A helical minibinder against MraZ

The starting design was a 64-residue, three-helix minibinder set against the transcriptional regulator MraZ from Alkaliphilus oremlandii. All structures and binding effects described here were computed, not measured.

Target sequence: MFIGEYNHAVDTKGRVSIPAKFREELGEHFILTKGLDNCLFIYSSDEWGILENKLKQLPMTNKDARAFVRFFFSGASECELDSQGRIRIPANLREHALLEKEAIIIGVGTRVEIWSNVEWEKYNSDDNLSYDEIANKMAELGI

Starting design: DNEELLSPELREKFYQLALSVARELKRRGKPSVRILQASIFLLEDFGVPLSIAFRAYEEVMEEQ

Folding the sequences together gives this model.
């Protein structure tokens, strides 16, 4: 379970240190891909396998499902930590997340997310459907 | 996706939740692909099976 928020520098080669608290659960090999917003997702190999099997169930006759699967899997790459606990973020993924010199790295339960400072601020200020709103709807339904 | 492991009552409640989420995103003017993406990941985080989330998304996209 990934929890917390960290601010780390991105070096000129696109490397960023992964918070030490996340490294054991991520393991030696994990998956980095595009997030839904201008951010990146990191999954352990186990969590990626679960998600992959679920997404394969989407009907490929639906154009939105095809677009999403293409977006999500085409951006995915296997990563591993270097001897200093860093990953190198591929250029296409840095472009997607609009990463420059700093990255906000957060744990959100089953995955880790990587955001630029600017995009993290924008996300937090936008009119997004919040987890609190969803939780209120669940309470109304008696879940 | 373990929809079959849920009681019929919980399946219906999750379906109503998924409808509510997709309808709200549609009301806010989100593009259809973003409604699907958000339905999958937001509802997954709350334990809603993907099959339920996708069916609710399909129903909302057919509403007029």
């Amino acid at each position: 379970m990934f929890i917390g928020e960290y601010n780390h520098a991105v070096d000129t080669k696109g490397r960023v240190s992964i918070p030490a608290k996340f490294r054991e659960e991520l393991g030696e090999h994990f998956i980095l891909t595009k997030g839904l917003d201008n951010c990146l997702f990191i999954y352990s190999s186990d969590e990626w396998g679960i998600l992959e099997n679920k997404l394969k169930q989407l009907p490929m006759t639906n154009k939105d499902a095809r677009a999403f699967v293409r977006f999500f899997f085409s951006g995915a790459s296997e990563c591993e930590l270097d001897s200093q606990g860093r990953i190198r973020i591929p250029a296409n993924l840095r472009e997607h997340a609009l990463l420059e010199k700093e990255a906000i790295i957060i744990g959100v339960g089953t995955r880790v997310e990587i955001w630029s400072n600017v995009e993290w601020e924008k996300y937090n200020s936008d009119d997004n459907l919040s987890y609190d709103e969803i939780a209120n709807k669940m309470a109304e339904l008696g879940i | 996706d373990n929809e079959e492991l849920l009681s019929p009552e919980l399946r219906e409640k999750f379906y109503q939740l998924a409808l509510s989420v997709a309808r709200e995103l549609k009301r806010r003017g989100k593009p259809s692909v973003r409604i699907l993406q958000a339905s999958i990941f937001l509802l997954e985080d709350f334990g809603v099976p993907l099959s339920i989330a996708f069916r609710a998304y399909e129903e909302v996209m057919e509403e007029q």

Helix 1 lay along the target's C-terminal stretch, from Asp127 to Ile143. Helix 2 occupied the middle of the site, setting binder Phe41 among target Leu36, Phe41, Leu51, Phe68 and Phe72, while helix 3 covered the target from Lys54 to Asp64. Each mutant was made from the reference, the best binder so far, and compared with it.

1. The first mutant changed Leu25 to Phe, Gln37 to Ile and Ile40 to Phe. Leu25 had touched target Leu129, Gln37 target Leu36 and Phe68, and Ile40 target Leu58 and Phe68. The prediction flagged it as probably indistinguishable from the reference, which was retained. Ile37 also reached target Phe71, and Phe40 traded target Leu58 for Leu51 and Leu55, so wider nonpolar contact brought no evident net benefit.

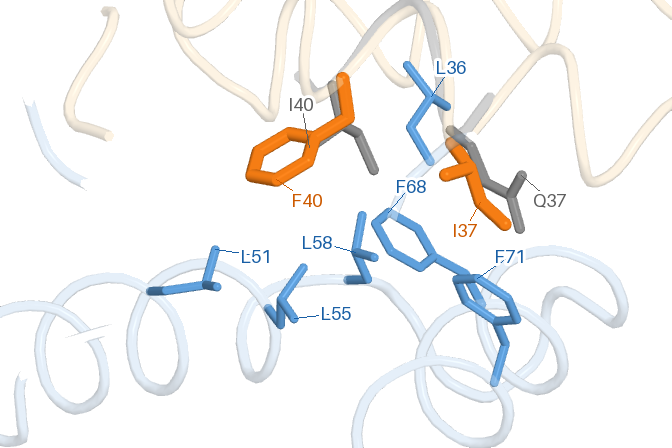
Ile40 to Phe and Gln37 to Ile, with old side chains gray, new ones orange, and target residues including Leu51, Phe68 and Phe71 blue. The close-ups each come from a single predicted structure, whose polar contacts are dashed; the text follows the consensus of the predictions, so the two can differ.

2. Leu17 to Ala shortened a helix 1 side chain that had rested on target Lys137, Met138, Leu141 and Ile143. With this mutation, the complex was expected to form about as readily, and the reference stood. Alanine only grazed the patch, but binder Leu10 and Phe14 picked up target Ile143 and Met138, respectively, perhaps compensating.

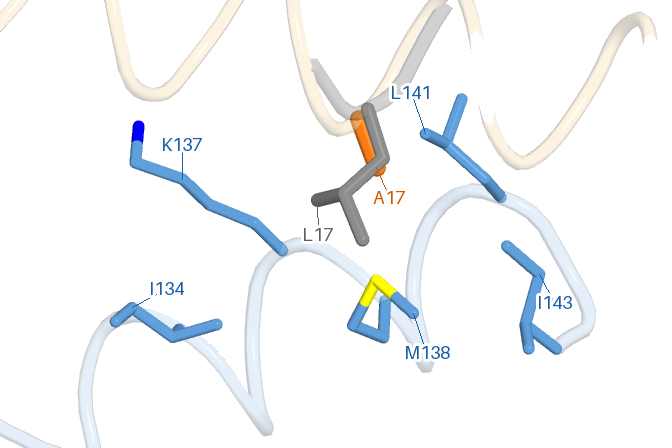
Leu17 to Ala beside target Lys137, Met138, Leu141 and Ile143.

3. Gln37 to Ala trimmed a helix 2 residue lying against target Leu36 and Phe68. According to the model, binding increased, and this mutant became the reference. Alanine kept both contacts, suggesting that a methyl group sufficed and spared the cost of stripping water from an amide.

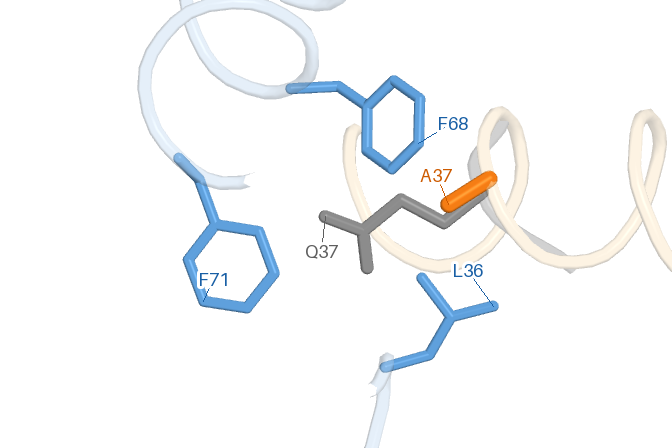
Gln37 to Ala beside target Leu36, Phe68 and Phe71.

4. Arg34 to Gln, Ala37 to Met and Asp45 to Glu came together. Arg34 had formed a salt bridge with target Asp37, Ala37 had touched target Leu36 and Phe68, and Asp45 had hydrogen-bonded to target Tyr131. The computed consequence was that binding probably worsened, and none was kept. The bridge and hydrogen bond disappeared, possibly outweighing methionine's added contact with target Phe71.

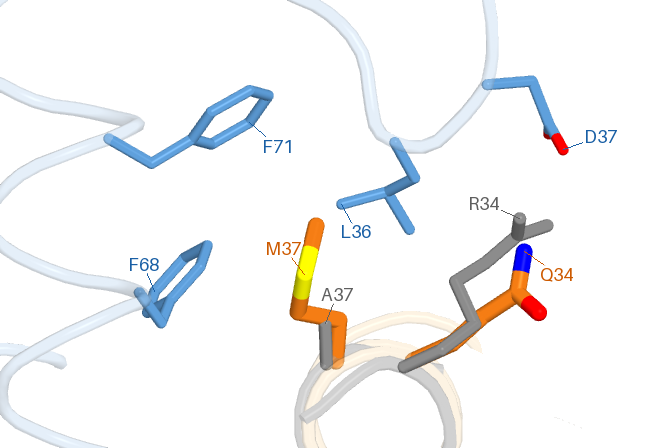
Ala37 to Met and Arg34 to Gln near target Leu36, Asp37, Phe68 and Phe71.

5. This mutant carried Leu42 to Ile, Asp45 to Glu and Tyr57 to Phe. Leu42 had leaned on target Tyr131 and Ile134, while Asp45 and Tyr57 had hydrogen-bonded to target Tyr131 and Asp64, respectively. Predicted to be probably looser than the reference, it was dropped. Ile42 kept its neighbours and Glu45 gained a salt bridge to target Arg111, but Phe57 lacked the hydroxyl for bonding to target Asp64, one possible cost.

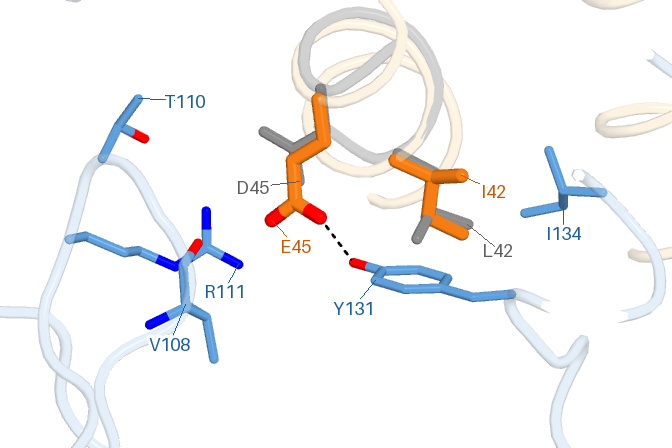
Asp45 to Glu and Leu42 to Ile near target Arg111, Tyr131 and Ile134.

6. Glu44 to Gly removed a helix 2 side chain that had lain against target Lys54 in a salt bridge. With this mutation, the complex was predicted to form more readily, and Gly44 joined Ala37 in the reference. Glycine made no lasting contact with the target and usually destabilizes helices, so neither the contacts nor the usual chemistry explained the gain.

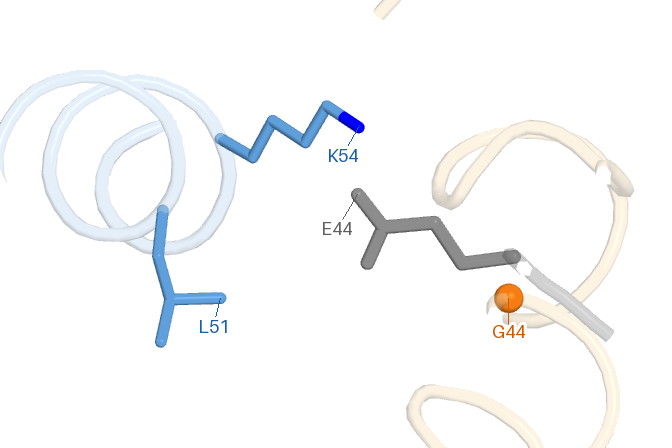
Glu44 to Gly beside target Leu51 and Lys54.

7. Ala37 to Met and Asp45 to Glu were combined with Glu58 to Leu. Ala37 had touched target Leu36 and Phe68, Asp45 had engaged target Arg111 and Tyr131, and Glu58 had brushed target Asn62. In the model, binding decreased, so the reference stayed. The new residues kept the same partners, but binder Val33 lost target Phe68 and binder Phe41 lost target Phe41. Crowding by methionine was a plausible cause, though it was not isolated.

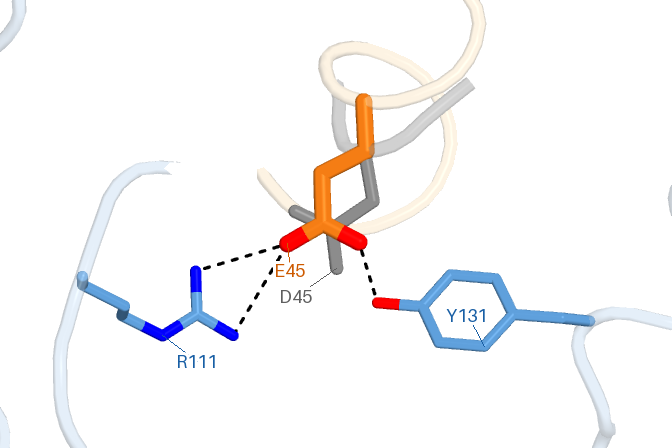
Asp45 to Glu beside target Arg111 and Tyr131.

8. Binder Leu36 to Arg replaced a helix 2 residue seated on target Asp64 and Ala65. The predicted consequence was far weaker binding, and leucine stayed. Instead of pairing with target Asp64, arginine gave up both contacts and lay against target Phe68. The likely penalty was a long, charged side chain beside the nonpolar centre of the site.

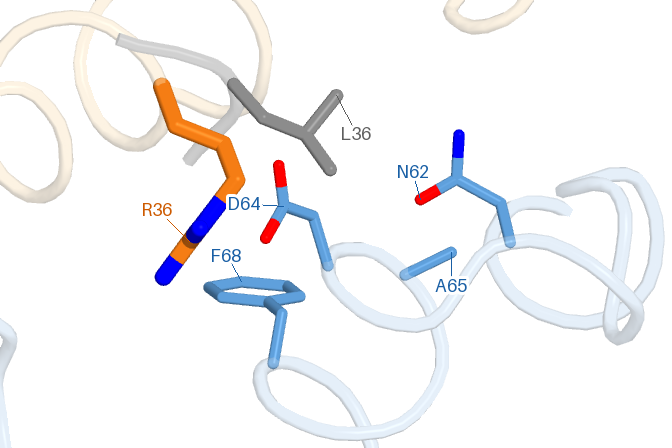
Binder Leu36 to Arg near target Asp64, Ala65 and Phe68.

9. Next came Ser20 to Trp, Arg28 to Lys and Ser32 to Tyr. The serines had hydrogen-bonded to target Lys137 and Asp64, respectively, and Arg28 had bridged to target Asp127 and Glu133. Modelled binding was probably indistinguishable from that of the reference, which remained. Both serine bonds and the Glu133 bridge went, but Trp20 spread over target Leu129, Glu133, Ile134 and Lys137, so added packing may have offset the polar losses.

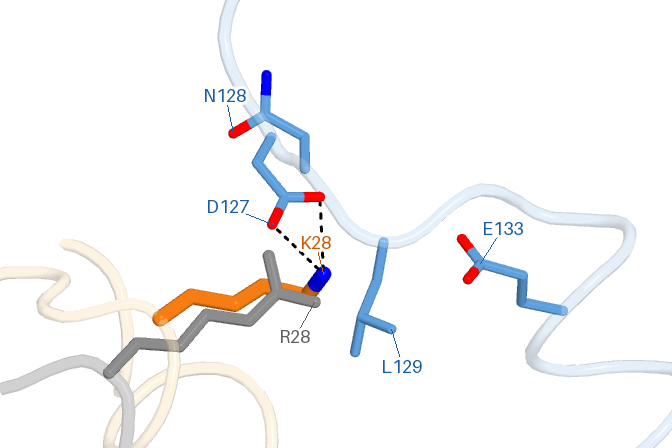
Arg28 to Lys near target Asp127, Leu129 and Glu133.

10. This mutant combined Phe14 to Tyr, Leu50 to Phe and Tyr57 to Phe. Phe14 had touched target Ile143, Leu50 target Lys54, Leu55 and Leu58, and Tyr57 target Asp64. With these mutations, the complex was expected to form far less readily, and none was carried forward. Tyr14 kept its contact, Phe50 shifted from target Leu58 to Leu51, and Phe57 lost the hydrogen bond. Helix 3 may have seated poorly, though no single mutation could be blamed.

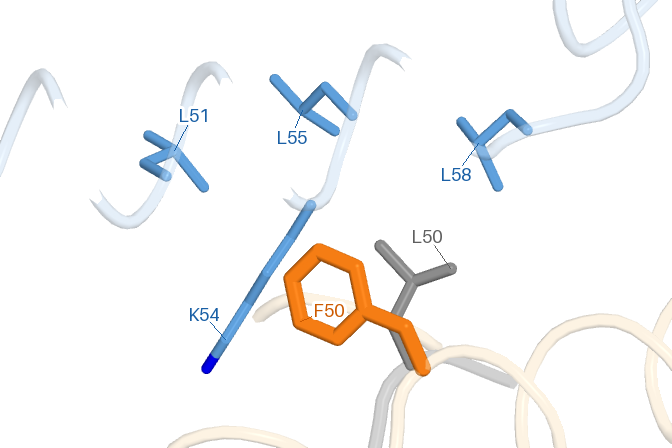
Leu50 to Phe among target Leu51, Lys54, Leu55 and Leu58.

11. Asp45 to Glu was joined by Ala53 to Val and Tyr57 to His. Asp45 had bonded to target Arg111 and Tyr131, and Tyr57 to target Asp64, while Ala53 had no consistent partner. According to the model, binding was essentially unaffected, leaving the reference in place. Glu45 kept only its packing against target Tyr131, and Val53 stayed unengaged. His57 preserved the hydrogen bond to target Asp64, perhaps explaining why it was tolerated.

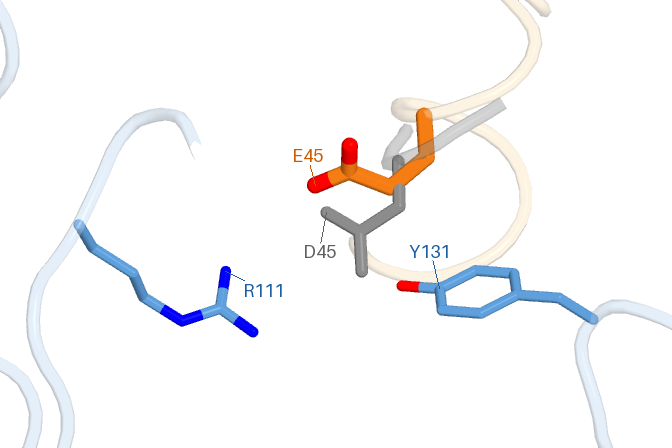
Asp45 to Glu with target Arg111 and Tyr131.

12. Arg34 to Lys, Ala38 to Glu and Glu59 to Lys were made together. Arg34 had paired with target Asp37, Ala38 had grazed target Leu36, and Glu59 had no regular target contact. The computed consequence was improved binding, and all three entered the reference. Lys34 hydrogen-bonded to the backbone of target Leu36, Glu38 sat near the similarly charged target Asp37, and Lys59 remained unengaged. Binder Leu50 also gained target Gln57, but with a salt bridge lost and like charges brought together, the contacts offered no clear explanation.

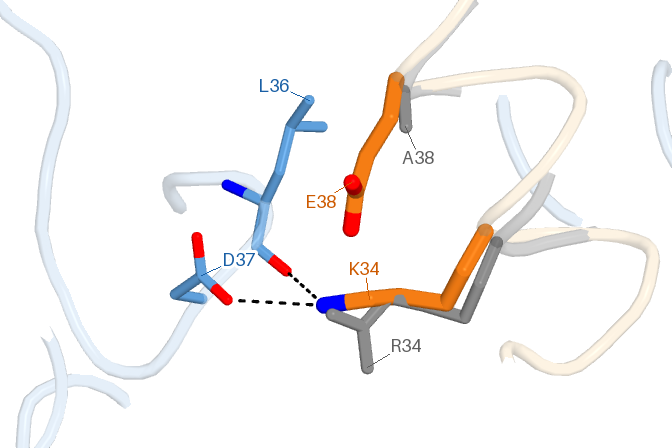
Arg34 to Lys and Ala38 to Glu beside target Leu36 and Asp37.

13. This mutant changed binder Leu25 to Phe, Phe41 to Met and Leu50 to Gln. Leu25 had touched target Leu129, Phe41 had filled the central nonpolar pocket, and Leu50 had covered target Lys54, Leu55, Gln57 and Leu58. The prediction flagged it as far looser than the reference, and it was discarded. Met41 lost target Phe41 and Phe72, and Gln50 only skimmed its patch. Phe25 kept its contact, but nearby binder Arg28 lost its salt bridges. Thinner hydrophobic packing probably contributed.

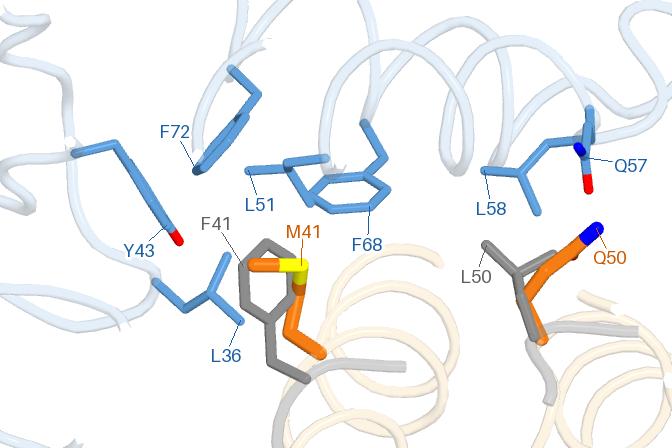
Binder Phe41 to Met and Leu50 to Gln near target Leu51, Leu58, Phe68 and Phe72.

14. Asp45 to Glu was made alone, at a residue that had rested on target Tyr131 and hydrogen-bonded to it. With this mutation, the complex was predicted to form about as readily, and aspartate stayed. Glutamate kept the packing without the bond, suggesting that the bond mattered little and that earlier setbacks involving Glu45 owed more to the accompanying mutations.

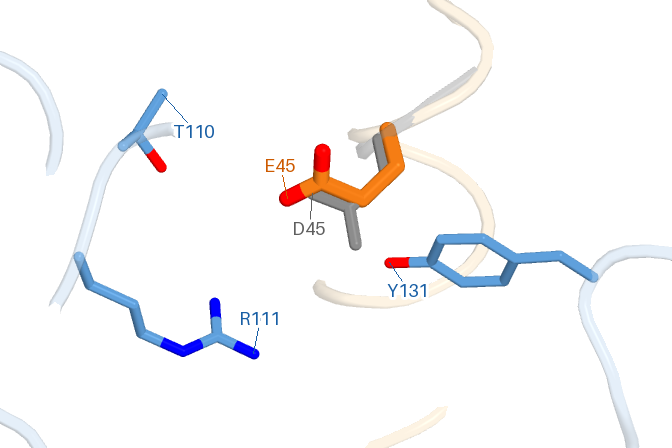
Asp45 to Glu near target Thr110, Arg111 and Tyr131.

The best design overall was mutant 12, carrying Arg34 to Lys, Gln37 to Ala, Ala38 to Glu, Glu44 to Gly and Glu59 to Lys. It was predicted to bind far better than the starting design, with a confidently modelled interface.

Final design: DNEELLSPELREKFYQLALSVARELKRRGKPSVKILAESIFLLGDFGVPLSIAFRAYEKVMEEQ

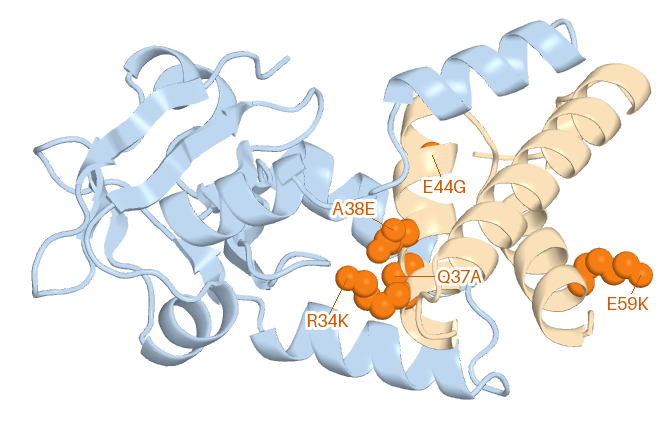
The whole final complex, with the target pale blue, the binder pale orange and side chains that differ from the start as orange spheres.

Against this target, the predictions favored a binder with a snug hydrophobic centre: aromatic Phe41, leucines at 36 and 50, and a small residue at 37, although the evidence for 41 and 50 came only from combined mutations. Around that centre, the best binder kept Leu42 and Phe46 on target Tyr131 and Ile134, a positive charge at 28 facing target Asp127, and a hydrogen-bond donor at 57 facing target Asp64. The predictions also favored binder Gly44 over glutamate, and Lys34, Glu38 and Lys59 as a set, while tolerating alanine at 17 and either acid at 45. They argued against arginine at binder position 36 and, less directly, against methionine at 37 or 41, phenylalanine or glutamine at 50, and phenylalanine at 57.